The target is an ErfK/YbiS/YcfS/YnhG family protein from Eubacteriales, possibly a single domain of it.

Target sequence: MYRIEINTKKRILSLFNDNNLIKHYPVAVGKPSTPTPHGNWTITKKGLWGAQFGGHFMQLSVPWGIYGIHGTDKPWSISQAVSHGCVRMYSNDAAELYNLVPIGTPVYIY

Starting minibinder sequence: MTLREKTLNIFREMLEKGYMSKKEFEKYAKDVENNDIFDVEDEEIQKSEGTLYFLLDMIGSEDEEAKERFKELFRSQ

In silico complex, binder last:
Amino acid sequence: MYRIEINTKKRILSLFNDNNLIKHYPVAVGKPSTPTPHGNWTITKKGLWGAQFGGHFMQLSVPWGIYGIHGTDKPWSISQAVSHGCVRMYSNDAAELYNLVPIGTPVYIY
Amino acid sequence: MTLREKTLNIFREMLEKGYMSKKEFEKYAKDVENNDIFDVEDEEIQKSEGTLYFLLDMIGSEDEEAKERFKELFRSQ
Repeated sequence: MYRIEINTKKRILSLFNDNNLIKHYPVAVGKPSTPTPHGNWTITKKGLWGAQFGGHFMQLSVPWGIYGIHGTDKPWSISQAVSHGCVRMYSNDAAELYNLVPIGTPVYIY
Repeated sequence: MTLREKTLNIFREMLEKGYMSKKEFEKYAKDVENNDIFDVEDEEIQKSEGTLYFLLDMIGSEDEEAKERFKELFRSQ
């Protein structure tokens, strides 16, 4: 069963199959003033989007707002704390992740 | 009112007042029309700052004046 961990300090998204690490991806996260929400979430929706989200969006189960993991048209922003809270990936990385993980995949953000 | 209707209303006002180009409007409105994320009717989620920040990330503007105008319109609805 796939699961995702996101380390907001290191700005790395890690994909696991059970206890086996599959891959690390560099990500952008929220600014300190608009932080990416820490917690244990799940992917609730997946969708195809325009270029500003780099084609692919995976919505998280955060109950106080709409947050997601998505691609970006700003690849220079990856590895920085620059978003308004969503997790940005290189668009090819987001597409790969989108195609691997189903709705319901656990996402732990710390 | 759904988040779709609310968001499109804000985009129309931004376009009318010159804070959004027609090309930008068409691009963003297409994503709003095509994604079921915008079917949300829960008023607390629609009003939330988290939803505002999602929309700001969606449009990706670096124009600070346009962003402030967007926030004002969002919070007034």

All structures and effects below come from comparing computed predictions, and none is measured.

Round 1 makes D57Y, G60W and K67H in the starting binder, our first reference. D57 hydrogen-bonds to target H84 and forms a salt bridge with R88, G60's backbone bonds to target K74, and K67 has no steady contact. Under these mutations, the interface is predicted to become much weaker. The model cannot place the variant reliably. Losing the aspartate and crowding a polar patch with aromatic rings are plausible causes, but their effects cannot be separated.

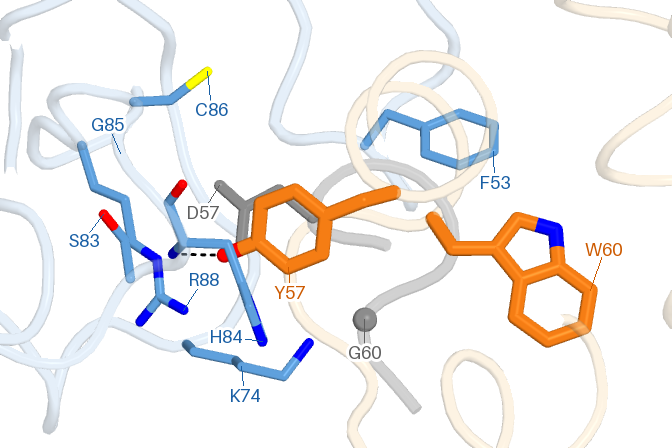
D57Y and G60W near target K74, H84 and R88, with old side chains gray, new ones orange and target residues blue. In every panel, a dashed line is a polar contact in that particular model; the description keeps to bonds found in a majority of the models.

Round 2 tries N35Q and I45F. Binder N35 hydrogen-bonds to the target's L48 backbone and to W49, while I45 only grazes target P63 and I66. This variant is predicted to be a stronger binder, and becomes the reference. Q35 keeps the same bonds, and F45 lies against target P63, G65 and I66. A broad ring may cover that loop better, though neither mutation is tested alone. Nearby, binder D36 trades a backbone bond to target K45 for a salt bridge.

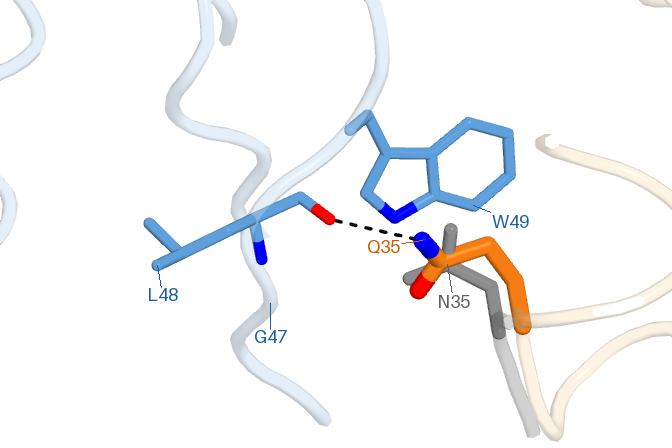
N35Q beside target G47, L48 and W49.

Round 3 combines F38R, F45K and F54I. Binder F38 rests on target W49, F45 covers the P63 loop, and F54 sits among target W49, F53, F57, I66 and C86. The prediction is a severe impairment. No dependable pose emerges, probably because the binder gives up so much aromatic surface and brings charges to nonpolar sites.

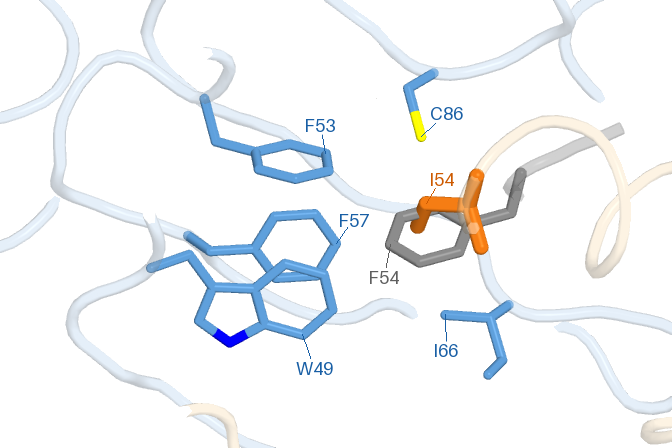
F54I among target W49, F53, F57, I66 and C86.

Round 4 introduces D36Q and M58Q. Binder D36 pairs with target K45, and M58 leans on target F53. Given these mutations, predicted binding drops sharply. Q36 hardly reaches the lysine, while Q58 still meets F53. The lost charge pair could be responsible, as could a polar amide against an aromatic ring.

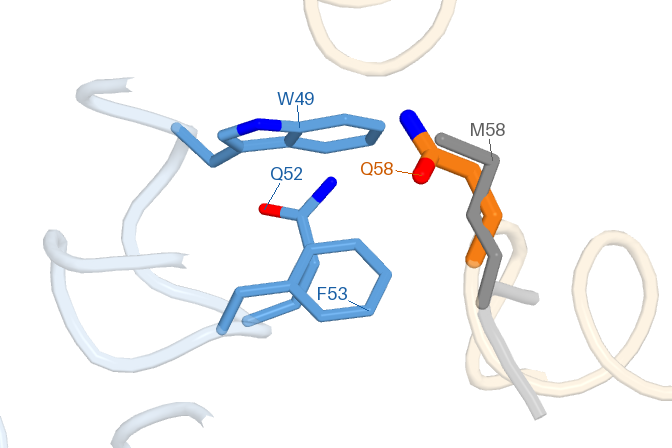
M58Q near target W49, Q52 and F53.

Round 5 makes only Q35R. The binder's glutamine bonds to the target's L48 backbone and to W49. The computed consequence is greatly weakened binding. Arginine keeps the L48 bond and still lies against W49, but no longer hydrogen-bonds to it. Tryptophan's ring NH needs an acceptor, which asparagine and glutamine offer and arginine's side chain does not, so this is a likely explanation.

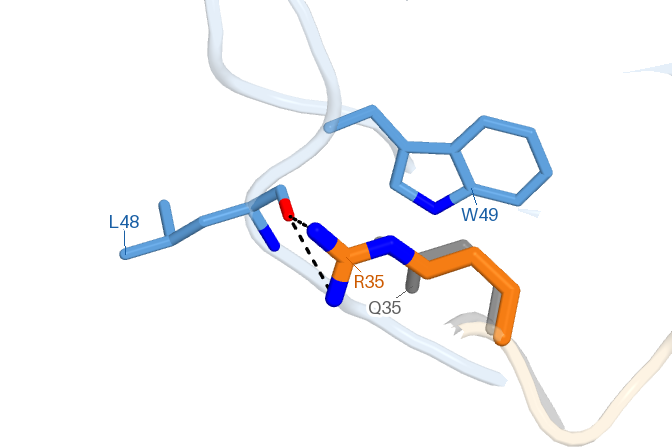
Q35R beside target L48 and W49.

Round 6 tests G60D, at a binder glycine that has no steady contact in the current reference. Under G60D, the modelled interface becomes stronger, and this variant is the new reference. D60 forms salt bridges with target K74 and R88, and its backbone bonds to K74. These attractions apparently outweigh the like charge of nearby target D73. Binder D57 also gains bonds to the backbone of target G85 and C86.

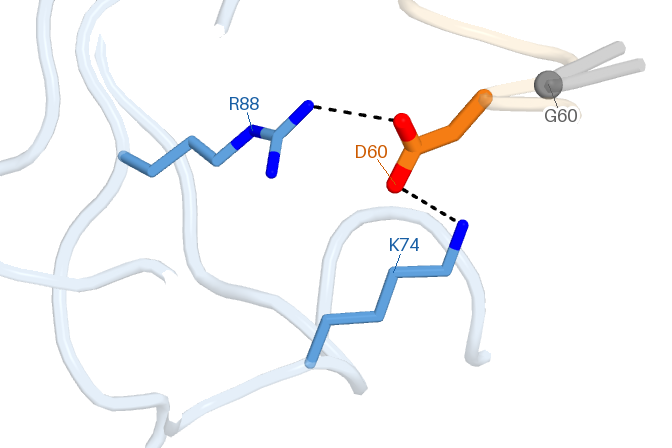
G60D with target K74 and R88.

Round 7 brings Y28N, F54V and D60Q. Binder Y28 brushes target Q52, F54 sits in the hydrophobic cluster around target W49, and D60 pairs with target K74 and R88. As a variant of the reference, this is expected to be a far weaker binder. Its position on the target is unresolved. Valine may leave the cluster underfilled, and glutamine cannot form salt bridges.

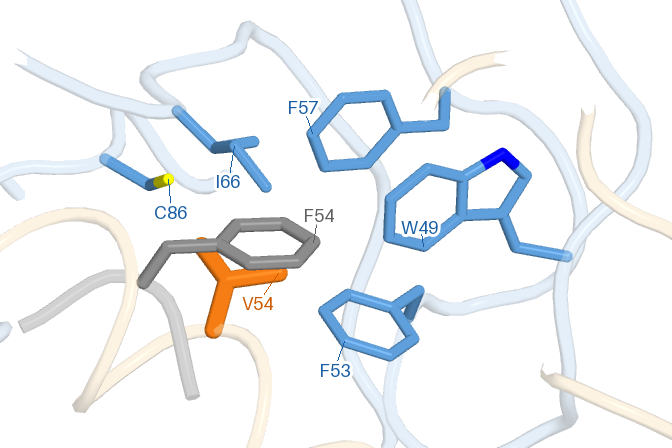
F54V among target W49, F53, F57, I66 and C86.

Round 8 pairs F45M with M58F. Binder F45 contacts target G65 and I66, and M58 contacts target W49 and F53. The predicted effect is a large impairment. M45 reaches target P63 and G65 but not I66, and F58 keeps F53 and adds a backbone bond to Q52 but leaves W49. Binder D31 also loses its hold on target W49, G50 and Q52, suggesting that a rigid ring at 58 may displace its neighbours, although F45M could contribute.

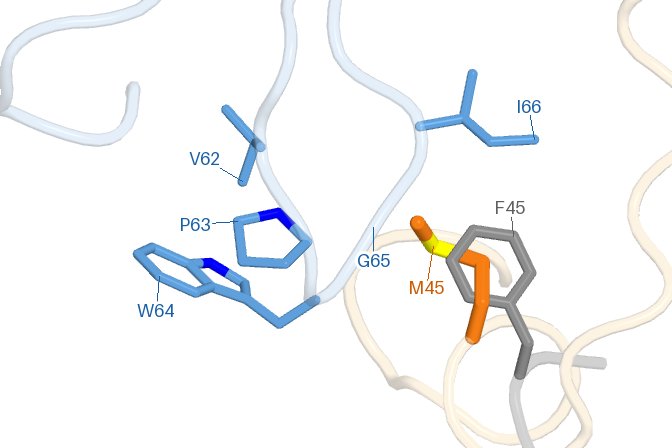
F45M along the target loop from V62 to I66.

Round 9 makes I37K and M58Y. Binder I37 nestles against target W49, F57, Q59 and I66, and M58 against W49 and F53. With this pair, computed binding falls steeply. There is no trustworthy pose to inspect. Burying a lysine in a largely nonpolar pocket is usually costly, and tyrosine again puts a ring at 58.

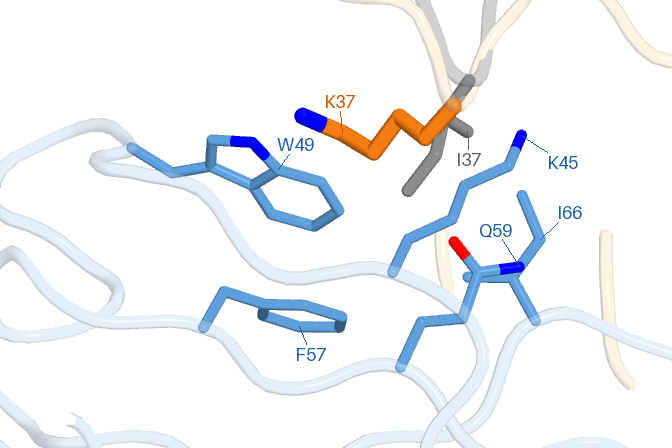
I37K near target K45, W49, F57, Q59 and I66.

Round 10 tries I37V alone, shortening the binder side chain that touches target W49, F57, Q59 and I66. The predicted consequence is preserved binding, and the reference keeps I37. Valine holds on to W49 and I66. Binder Y28 settles against target Q52, while D36 loses its salt bridge. The pocket seems to tolerate a slightly smaller branched hydrophobe.

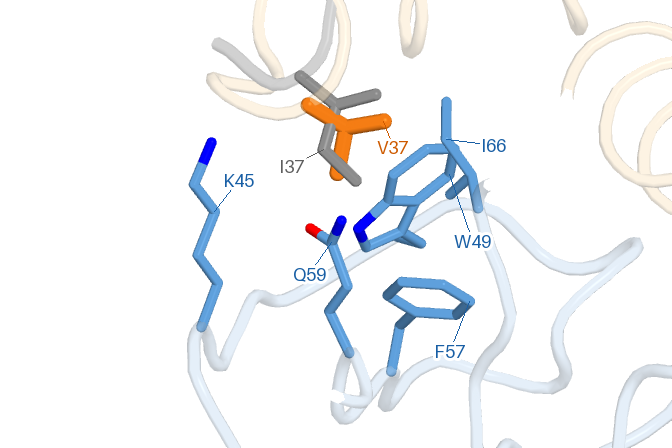
I37V near target K45, W49, F57, Q59 and I66.

Round 11 makes D60N, at the binder aspartate that pairs with target K74 and R88. Under D60N, the interface is predicted to become weaker. Asparagine hydrogen-bonds to target D73 and K74, but the salt bridges are gone. Since the two side chains have nearly the same shape, the comparison suggests that the negative charge itself is what helps.

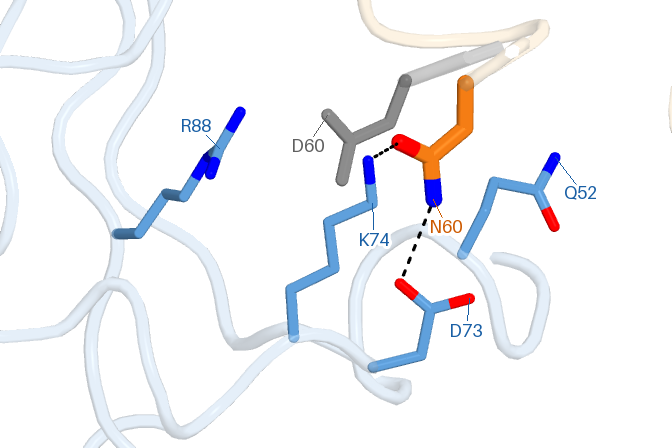
D60N with target Q52, D73, K74 and R88.

Round 12 combines L3E, G50A and D60N. Binder L3 lightly touches target I66, binder G50 skims the target's W64 to Y67 stretch, and D60 holds its salt bridges. The variant is modelled as a much weaker binder. No convincing pose is found. The loss exceeds that of D60N alone, which implicates the other mutations. Perhaps even a methyl group at 50 is too much, or the charge at 3 is unwelcome.

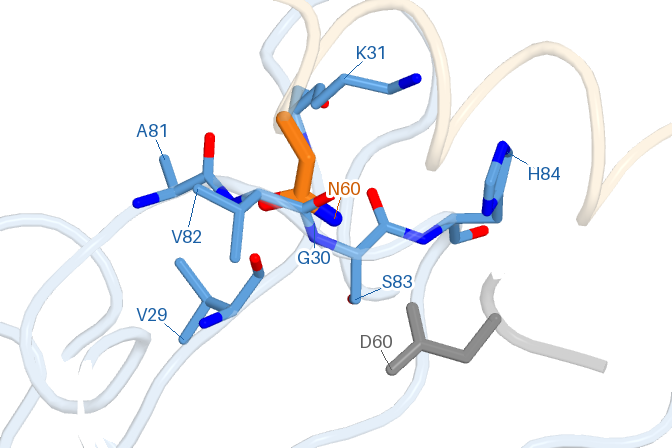
D60N, with the variant laid onto the reference's pose and target V29 to K31 and A81 to H84 drawn.

Round 13 makes I37V, Q46A and E62D. Binder I37 occupies the pocket beside target W49, Q46 has no steady contact, and E62 forms a salt bridge with target K74. The prediction is an improvement, and all three mutations enter the reference. V37 contacts target W49, F57 and I66, A46 stays clear of the target, and D62 keeps the bridge. Because I37V alone was neutral, the gain probably involves the other two. Alanine may stabilize its helix, but the contacts give no clear explanation.

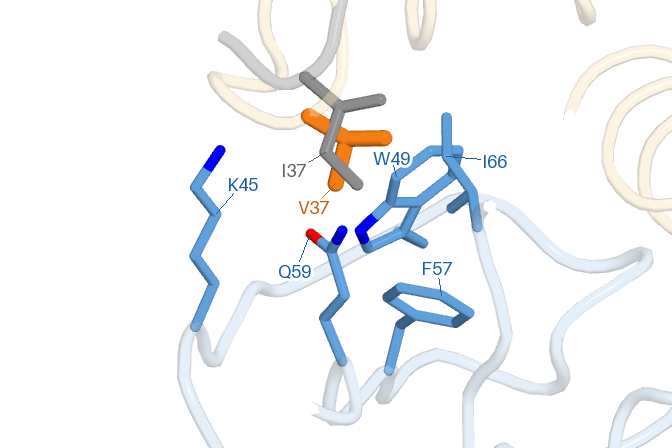
I37V with target K45, W49, F57, Q59 and I66.

Round 14 tries V37I, G50D and F54L. Binder V37 and F54 both contact target W49, F57 and I66, and binder G50 lies close to the target's W64 loop. Given these mutations, expected binding drops heavily. The model settles on no reliable arrangement. Isoleucine was tolerated at 37 earlier, so suspicion falls on adding a charged side chain in the tight space at 50, removing the ring at 54, or both.

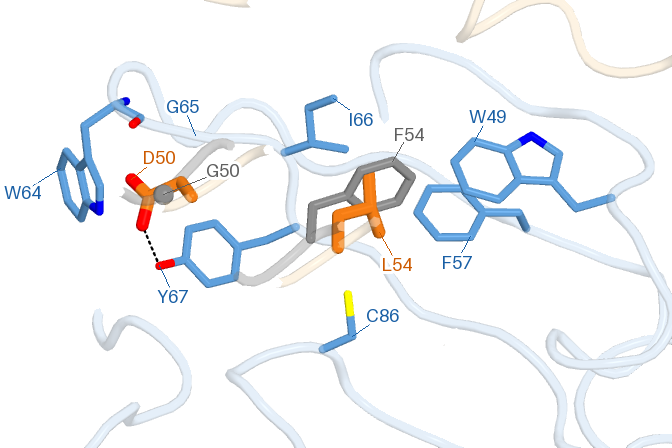
F54L and G50D near target W49, F57, W64 to Y67 and C86.

Round 15 introduces D36R and F45V. Binder D36 lies against target K45 and bonds to it through its backbone, while F45 spans target P63 to I66. The modelled consequence is weakened binding. R36 keeps only the backbone bond, and V45 contacts only G65. Reduced coverage of the loop and a positive charge beside a lysine are both plausible costs.

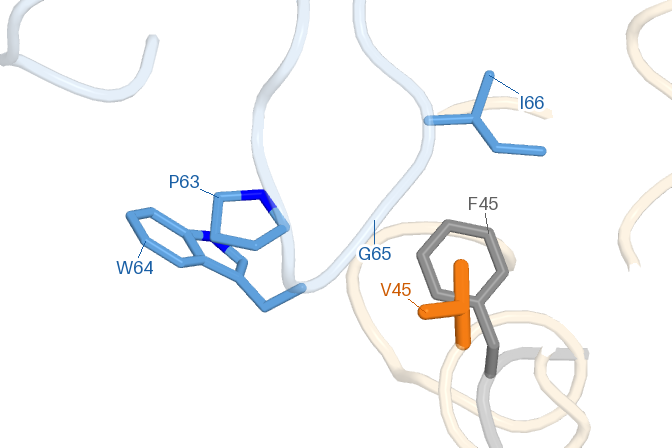
F45V against target P63, W64, G65 and I66.

Round 16 makes V37G and L56Y. Binder V37 sits against target W49, F57 and I66, and L56 against target H84. Under this pair, the predicted interface becomes weaker. Y56 still meets H84, but G37 makes only glancing contacts, and binder D57 loses its bonds to the target's G85 and C86 backbone. An emptied pocket and a floppier binder loop may be to blame, though tyrosine's share is unknown.

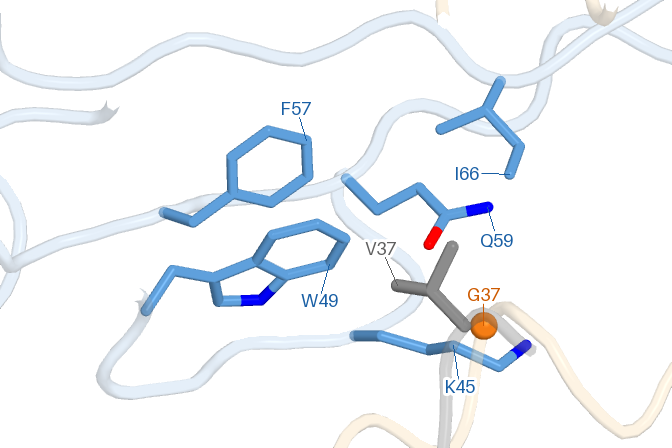
V37G near target K45, W49, F57, Q59 and I66.

Round 17 combines K23E, K27S and R69F. Binder K27 just reaches target Q52, and K23 and R69 have no steady contact. This variant is predicted to be a stronger binder, and becomes the reference. S27 likewise grazes Q52, while E23 and F69 make no steady contact, so the contacts do not explain the gain. Each mutation removes a positive charge, which might suit a site bearing lysines and an arginine.

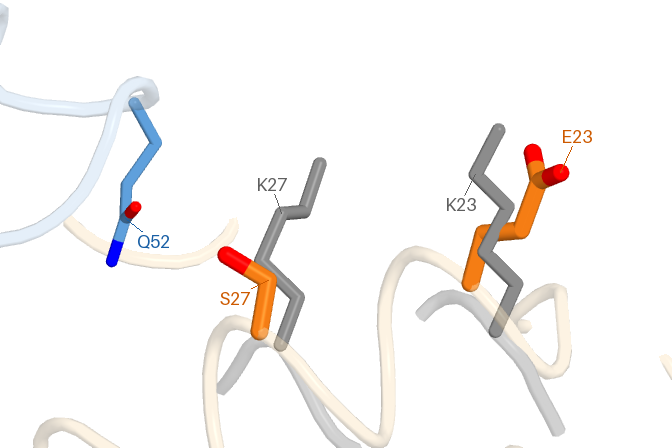
K27S and K23E, with target Q52.

That design is the best overall, carrying K23E, K27S, N35Q, I37V, I45F, Q46A, G60D, E62D and R69F. Its interface is confidently modelled, and its predicted binding is far better than that of the start.

Final sequence: MTLREKTLNIFREMLEKGYMSKEEFESYAKDVENQDVFDVEDEEFAKSEGTLYFLLDMIDSDDEEAKEFFKELFRSQ

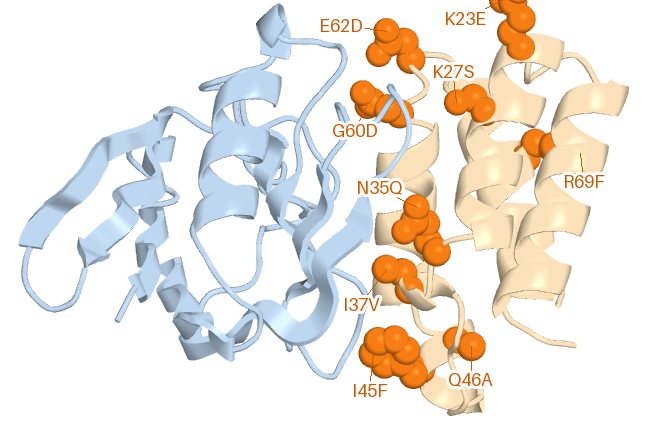
The whole final complex, with the target pale blue, the binder pale orange and side chains that differ from the start as orange spheres.

The predictions favor a binder that covers the target's hydrophobic surface around W49, F53, F57 and I66. That means phenylalanine at binder positions 38 and 54, valine or isoleucine at 37 and a flexible methionine at 58, with another phenylalanine at 45 over the target's P63 to I66 loop. Glycine is the safest choice at binder position 50, where that loop passes close. Most of these preferences come from combined mutations, so they are less certain than the single-mutation results.

Around this core, the predictions favor well-matched polar groups. An amide at binder position 35 bonds to target L48 and W49, and an aspartate at 60 pairs with target K74 and R88; single mutations support both. The favored designs also keep binder D31 by target G50 and Q52, D36 by target K45, and D57 against the target's H84 to C86 backbone. They advise against arginine at 35 and against neutralizing 60, and more tentatively against charges in the hydrophobic core, rings at 58, smaller side chains at 45 or 54, and surplus positive charge on the binder.